A nanobody against a Lactobacillales SAM-dependent methyltransferase

The target is a SAM-dependent methyltransferase from Lactobacillales, related to tRNA (uracil-5-)-methyltransferase.

Target sequence, possibly one domain of the protein: MDISGDEDLIDAYCGVGTIGFAFAKKVKSVRGMDIIPEAIEDAKANAKRMGLSNTHYEAGKAEEIIPKWYQEGYRADALVVDPPRTGLDEKLLKTILDYKPAKMVYVSCNVSTLARDLVELSKAYKVEYIQSVDMFPHTARTEAVVKLSKK

Starting nanobody, numbered sequentially rather than by an antibody scheme: DVQLVESGGGLVQPGGSLRLSCAASGRTSSIYFTGWFRQAPGKAREFVVAIIRSGLTVDAVSLEGRFTISRDNAKNTVYLQINSLRPEDTAVYYCASTRRSGIPIGEIQEAMDYWGQGTLVTVSS

A model of the two together, with the target as the first chain:
Amino acid sequence: MDISGDEDLIDAYCGVGTIGFAFAKKVKSVRGMDIIPEAIEDAKANAKRMGLSNTHYEAGKAEEIIPKWYQEGYRADALVVDPPRTGLDEKLLKTILDYKPAKMVYVSCNVSTLARDLVELSKAYKVEYIQSVDMFPHTARTEAVVKLSKK
Amino acid sequence: DVQLVESGGGLVQPGGSLRLSCAASGRTSSIYFTGWFRQAPGKAREFVVAIIRSGLTVDAVSLEGRFTISRDNAKNTVYLQINSLRPEDTAVYYCASTRRSGIPIGEIQEAMDYWGQGTLVTVSS
């Protein structure tokens, strides 16, 4: 991932915050959201434990929170998504295409839903980088990381 | 190491279809990307389509989805299906692969470790 240190990053459906924490010391700010309130409370506790002062977490739906943050003047230079096996929610996908963060990273555990979502994302984004990640030989769990940039 | 052998090229009529094969041999277990490239007479070699180990495919936008890659792991073979052939598709088609787990798409040709010798596809005018 190409970062300059001045980026505002959104970690969509962040869970307990793990991905956002990996970037927090390298970016200007990280905001995360997840629909599961308990995950957000864990993310806040983890950020405090790590001494991070540039993080913000809210419980809620990404398609409601992202527009709210944009109205408040927070604009994502980068968006990270790590969706479940069913892929990107249709409302989140529409939100991404409406607000068009400059860069996007899609972490996928399901190649079929990744491929489906890339068809829609390609309307506004081009693929810059692909990484194949094999978790274990002889398992069904495989992952891909795709970096996208706005056209 | 890894050896790649293309086959299936030949003369076809416009509007026709062709399936190319890329048979891999040697130490193929750590190959993460396999792709097809082509070089028309007098032109630079260009990326056509690739498949990563997990099954995701990436194609060049300018080819309008007429090119489909697939893989048969039991035969260590990757296929390129070319549909709705046009005279401008006339080229030598190359199979290439890499052990790199991540590839910048703008440099995908430079990232390839192994190359086949190519198979000629001629689309009559």
């Amino acid at each position: 991932m190409d970062i300059s240190g001045d980026e505002d990053l959104i970690d969509a459906y962040c869970g307990v915050g793990t991905i956002g924490f990996a970037f927090a010391k390298k970016v200007k700010s990280v905001r995360g959201m997840d629909i599961i309130p308990e995950a957000i409370e864990d993310a806040k506790a983890n950020a405090k434990r790590m001494g991070l002062s540039n993080t913000h977490y809210e419980a809620g739906k990404a398609e409601e929170i992202i527009p709210k943050w944009y109205q408040e003047g927070y604009r994502a230079d980068a968006l990270v998504v790590d969706p479940p096996r069913t892929g990107l929610d249709e409302k989140l996908l529409k939100t991404i295409l409406d607000y068009k963060p400059a860069k996007m990273v899609y972490v996928s555990c399901n190649v079929s839903t990744l491929a489906r979502d890339l068809v829609e994302l390609s309307k506004a984004y081009k693929v810059e980088y692909i990484q194949s990640v094999d978790m274990f030989p002889h398992t069904a769990r495989t992952e891909a990381v795709v970096k996208l940039s706005k056209k | 190491d890894v050896q790649l052998v293309e086959s299936g090229g030949g003369l076809v009529q416009p509007g026709g279809s062709l399936r190319l094969s890329c048979a891999a041999s040697g130490r193929t277990s750590s190959i993460y990307f396999t792709g097809w490239f082509r070089q028309a007479p007098g032109k630079a070699r260009e990326f056509v389509v690739a498949i990563i180990r997990s099954g995701l495919t990436v194609d060049a936008v300018s080819l309008e989805g007429r090119f489909t890659i697939s893989r048969d792991n039991a035969k260590n073979t990757v296929y390129l299906q070319i549909n709705s052939l046009r005279p401008e598709d006339t080229a030598v088609y190359y199979c290439a692969s890499t052990r790199r787990s991540g590839i910048p798409i703008g440099e995908i040709q430079e990232a390839m470790d192994y190359w086949g010798q190519g198979t000629l596809v001629t689309v009559s005018s």

Every structure and every effect on binding described here is computed rather than measured.

The first round makes I103D in the nanobody's CDR3, where I103 forms a backbone-to-backbone hydrogen bond with the target's I130. Predicted affinity falls sharply, and the variant has no reliable placement on the target. Aspartate can offer the same backbone atoms, but it favors extended strand geometry less than isoleucine does, and its charge may be costly beside a hydrophobic patch. The starting design remains the current lead.

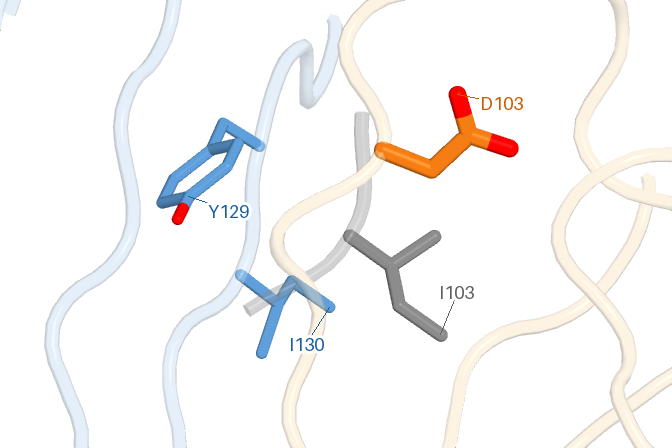
I103D laid onto the earlier design's pose beside target Y129 and I130, with the old side chain gray, the new one orange and target residues blue. These views use one predicted model apiece and draw its polar contacts as dashes; the text counts only contacts that most of the models share.

Next comes G102N, at a CDR3 glycine that only grazes the target's Y129, I130 and Q131. This variant is predicted to bind much worse, and its position on the target becomes uncertain. A residue with so little contact may still matter for its shape, since glycine allows backbone angles that are awkward for other amino acids.

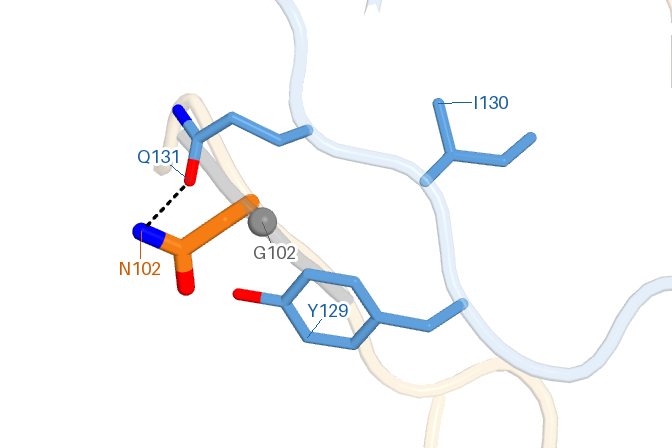
G102N with target Y129, I130 and Q131.

Round three tries Y32S+V58A. Y32 in CDR1 rests against the target's S132, and V58 in CDR2 against its I130. Predicted affinity holds about level, so the lead stays. Both smaller side chains now just brush their partners, and the nanobody's L56 loses contact with target L118. Apparently the original packing at these two positions contributes little.

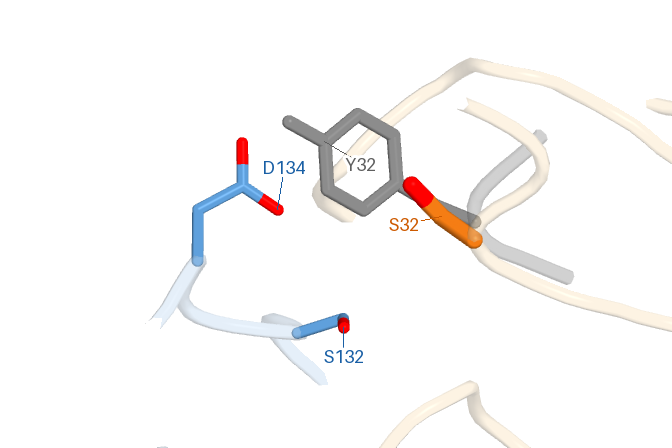
Y32S with target S132 and D134.

I103T+I105L+G106S alters a stretch of CDR3. Besides the bond from I103 to target I130, this involves I105, which lies against target V127, E128 and I130 and pairs its backbone with E128, and G106, which skims E128. The result is a steep fall in predicted affinity. No dependable complex emerges, and the mutations cannot be separated, but together they plausibly disturb the segment that runs alongside the target's strand.

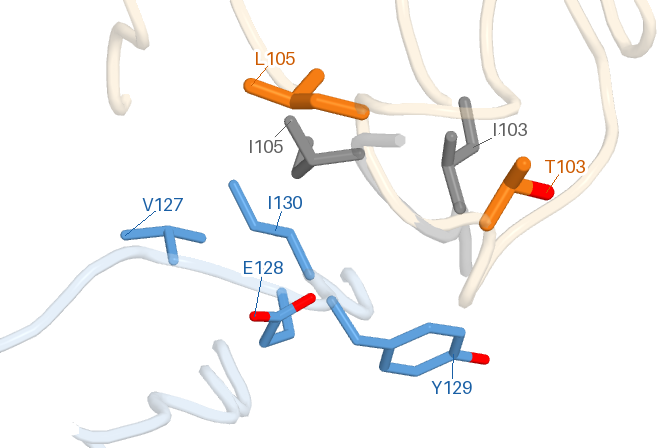
I105L and I103T laid onto the earlier design's pose, with target V127, E128, Y129 and I130.

G102E returns to the glycine beside target Y129, I130 and Q131. The nanobody is predicted to bind far worse, again without a trustworthy pose. With a neutral amide and an acid faring alike, the loss of glycine looks a likelier cause than the charge.

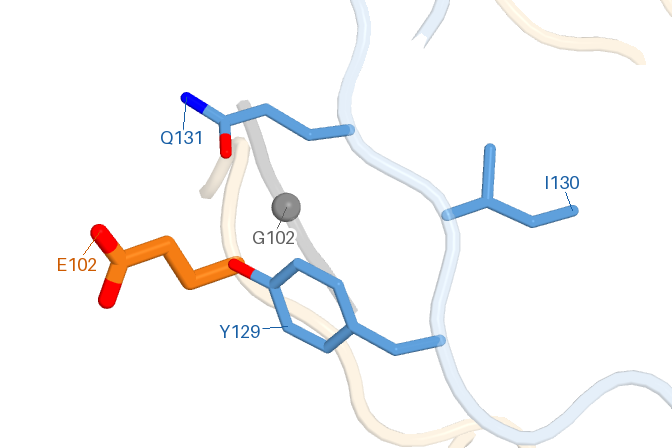
G102E laid onto the earlier design's pose, with target Y129, I130 and Q131.

Round six combines S54Y+G102L+G106S. S54 in CDR2 lightly touches the target's V111 and T142, while the two glycines make only glancing contact with the target strand between E128 and Q131. Predicted affinity drops a long way, and the binding mode is unresolved. Tyrosine may be too bulky at 54, though replacing G102 could account for much of the loss.

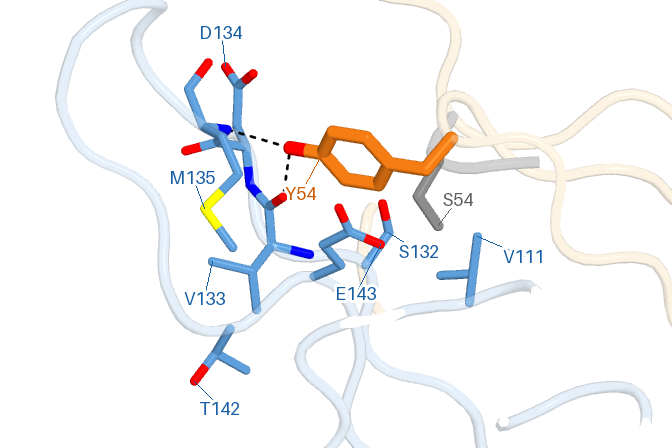
S54Y with target V111, S132, V133, D134, M135, T142 and E143.

G102L then appears alone, at the same site next to target Y129, I130 and Q131. Predicted affinity falls, though less steeply than in the triple mutant. The pose is still uncertain. The comparison suggests that S54Y, G106S or their combination added to the previous loss, and that a hydrophobic side chain is no substitute for glycine either.

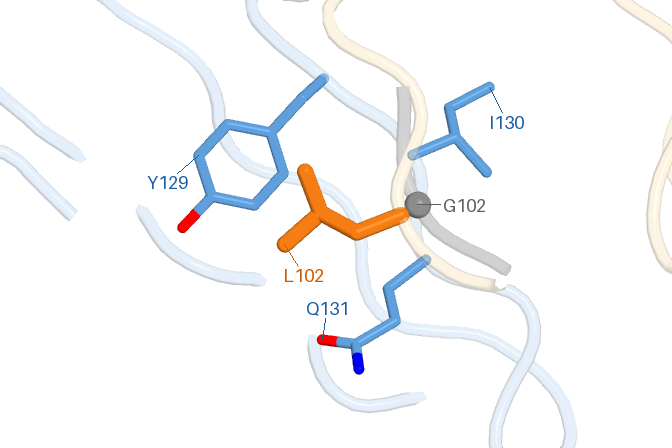
G102L with target Y129, I130 and Q131.

In round eight, Y32K+I52T+S54G replaces the tyrosine against target S132, a CDR2 isoleucine against target I130, and the serine near target V111 and T142. The predicted effect on binding is essentially nil, and the starting design stays in the lead. K32, T52 and G54 only graze S132, I130 and V111 respectively, while the nanobody's F33 picks up contact with S132, perhaps offsetting the loss. The lysine forms no salt bridge with the nearby target D134.

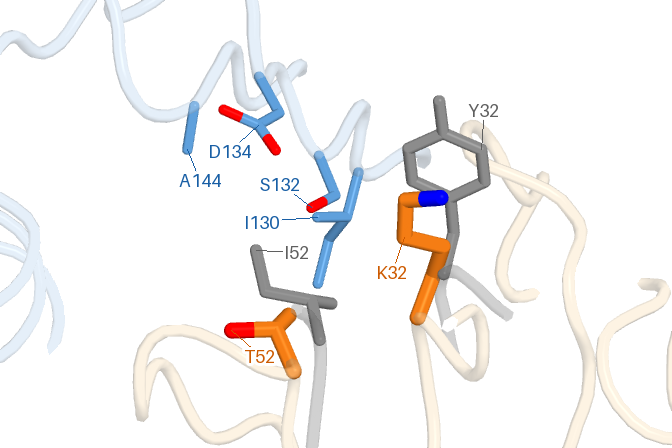
Y32K and I52T with target I130, S132, D134 and A144.

F33V+S101Y+G102V changes F33, which sits on target I130 from CDR1, S101, whose backbone bonds to that of target S132, and the glycine next to it. This design is predicted to bind much worse. It cannot be placed with confidence, so the contacts offer no explanation. Losing G102 may be enough, although the smaller residue at 33 and the larger one at 101 could also contribute.

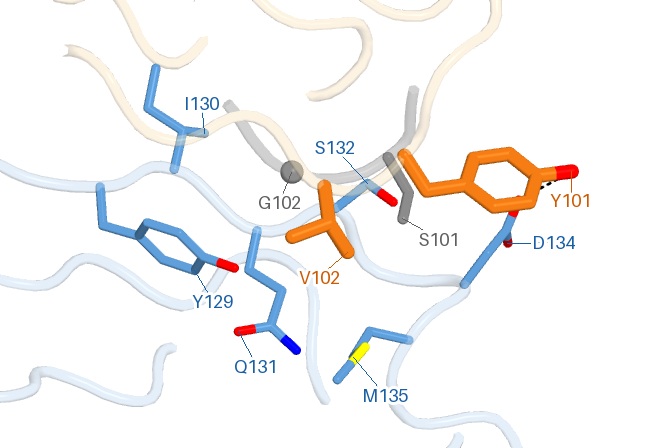
S101Y and G102V with target Y129, I130, Q131, S132, D134 and M135.

Round ten makes Y32R+P104Y, at the tyrosine against target S132 and a CDR3 proline against target Y129. Predicted affinity rises sharply, and this design becomes the current lead. R32 hydrogen-bonds to the backbone of S132, lies along target D134 and forms a salt bridge with it. Y104 keeps the contact with Y129, and the nanobody's F33 extends to S132. Arginine's broad guanidinium group can serve a backbone carbonyl and a carboxylate at once, which serine and lysine did not manage here. Tyrosine at 104 offers an aromatic surface and frees the backbone from proline's constraint. Either mutation, or both, could be responsible.

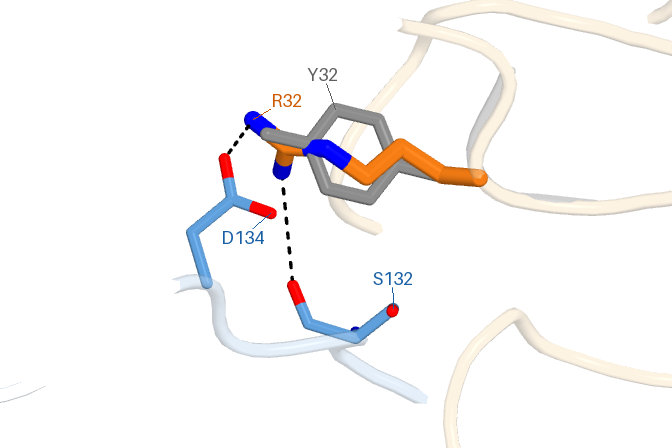
Y32R with target S132 and D134.

On the new lead, S54A changes a serine that now sits against the target's helical V111. The variant is predicted to bind better and takes over as lead. Alanine touches the same valine, so the contacts show no obvious cause. Probably a small nonpolar side chain suits this spot better than a hydroxyl, which must shed water to approach it.

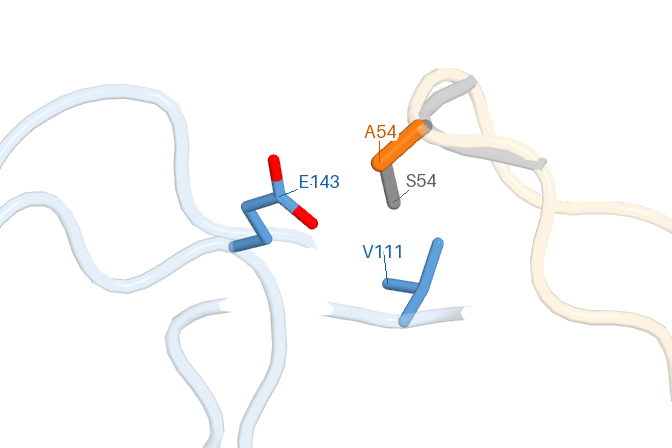
S54A with target V111 and E143.

R32K+Y104N revisits the arginine that engages target S132 and D134 and the tyrosine against target Y129. Predicted affinity falls, and the lead is unchanged. N104 still meets Y129, but K32 has neither the hydrogen bond nor the salt bridge and merely brushes S132. As in round eight, positive charge alone does not reproduce arginine's contacts, though losing the ring at 104 may share in the cost.

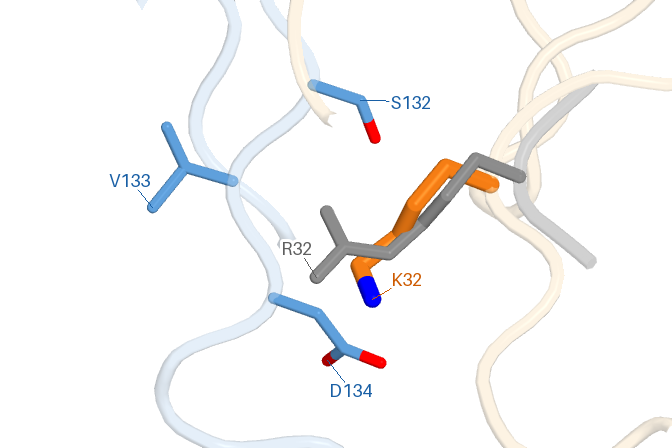
R32K with target S132, V133 and D134.

Round thirteen brings T34S+V58F+G106S. In the current lead, V58 rests on target I130, while T34 in CDR1 and G106 have no consistent contact with the target. Up goes the predicted affinity, and all three mutations are carried forward. F58 lies on I130 and both serines stay clear of the target. Elsewhere, the backbone of R32 gains a hydrogen bond to target S132, and A54 reaches target E143. The larger ring may cover I130 more fully, or the serines may subtly reposition the loops. G106S, present in two earlier losses, is evidently tolerable in this setting.

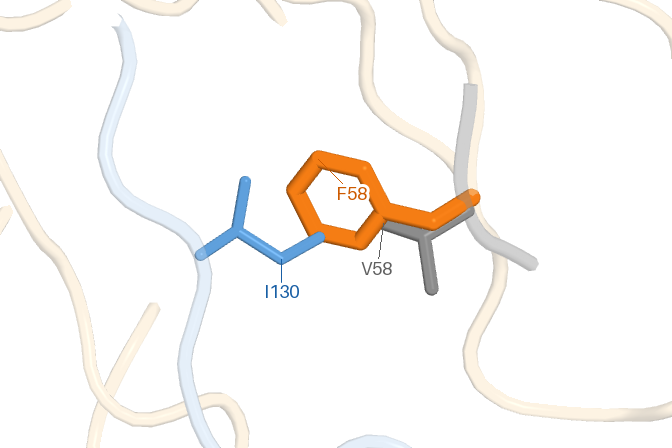
V58F with target I130.

G102L+I103V+Y104L replaces consecutive CDR3 residues: the glycine skimming target Y129 to Q131, the isoleucine paired with target I130, and the tyrosine on Y129. It is predicted to bind worse than the lead. L102 now presses against Y129 and Q131, V103 keeps the backbone bond, and L104 still meets Y129. However, R32 loses its packing and its own backbone's bond with target S132, and A54 leaves target E143. The added bulk may shift the nanobody enough to loosen contacts in the other loops.

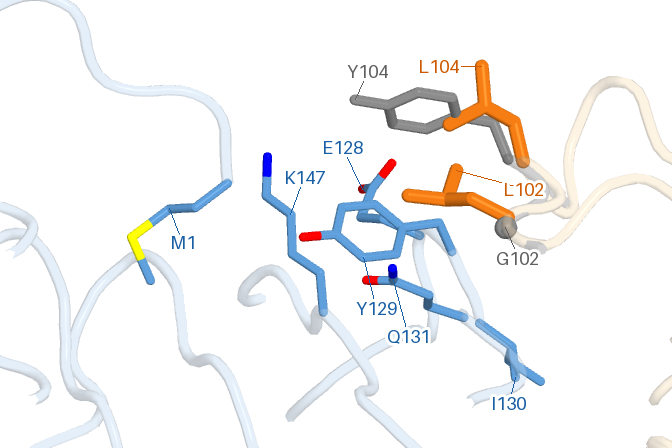
Y104L and G102L with target M1, E128, Y129, I130, Q131 and K147.

Round fifteen tests A54D+F58L+I103L. A54 lies against target V111 and E143, F58 covers target I130, and I103 pairs with that residue's backbone. Predicted affinity falls heavily. The leucines preserve their respective contacts with I130, and the nanobody's S101 gains hydrogen bonding to target Q131, but D54 brings a negative charge close to target D134. R32 loses its packing and its backbone's bond with target S132, and I52 also slips off that serine. Charge repulsion is the likeliest cause, although the leucines cannot be cleared.

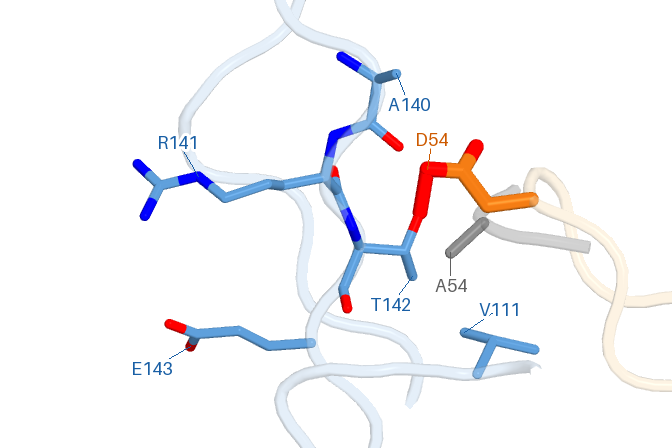
A54D with target V111, A140, R141, T142 and E143.

I52L+R53K+G102W follows. In the lead, I52 rests on target S132, its CDR2 neighbor R53 only grazes target S132 and D134, and G102 skims Y129 to Q131. The variant is predicted to bind far worse and is set aside. L52 touches both I130 and S132, K53 forms a salt bridge with D134, and W102 lies against Y129 and Q131. Yet the bond from R32's backbone to S132 disappears, as does the contact between A54 and target E143. These losses echo round fourteen, suggesting that a side chain at 102 gains local contact at the expense of the overall fit.

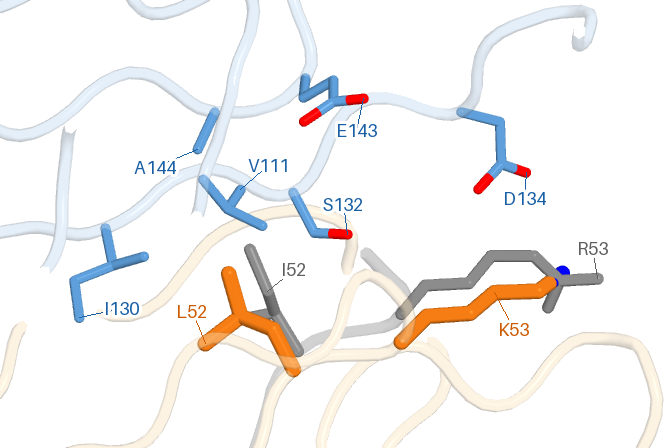
I52L and R53K with target V111, I130, S132, D134, E143 and A144.

The best design overall is the lead from round thirteen, carrying Y32R+T34S+S54A+V58F+P104Y+G106S. It is predicted to bind far better than the starting nanobody, with a confidently modelled interface.

Its sequence: DVQLVESGGGLVQPGGSLRLSCAASGRTSSIRFSGWFRQAPGKAREFVVAIIRAGLTFDAVSLEGRFTISRDNAKNTVYLQINSLRPEDTAVYYCASTRRSGIYISEIQEAMDYWGQGTLVTVSS

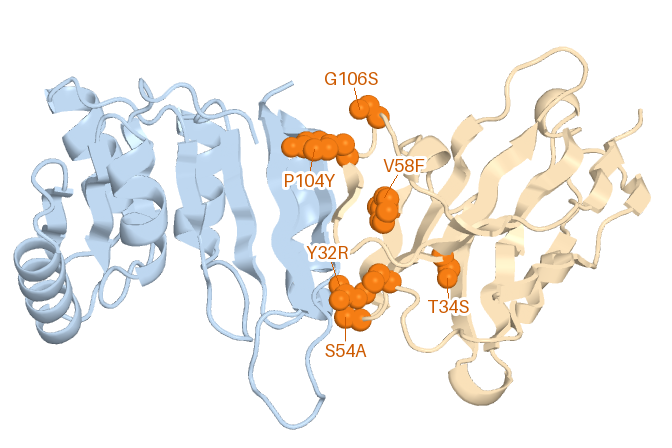
The whole final complex, with the target pale blue, the nanobody pale orange and the side chains that differ from the start as orange spheres.

For this target, the predictions favor a CDR3 that pairs along the exposed strand, with the backbones of S101, I103 and I105 bonded to target S132, I130 and E128. They favor keeping both isoleucines and, above all, glycine at 102, since every variant that replaced it lost predicted affinity. Around that pairing, hydrophobic side chains carry the interface: F33, L56, F58 and I105 surround target I130, L56 also covers the helical V111, L114, A115 and L118, and I52 rests on target S132. Tyrosine at 104 lies on target Y129, though its contribution was never isolated.

Near target S132 and D134, the predictions prefer arginine to lysine at nanobody position 32, and beside target V111 and E143 they prefer a small, nonpolar alanine at 54. They argue against aspartate at 103, against an acid at 54, and against extra bulk or new salt bridges that come at the cost of the contacts already holding the loops in place.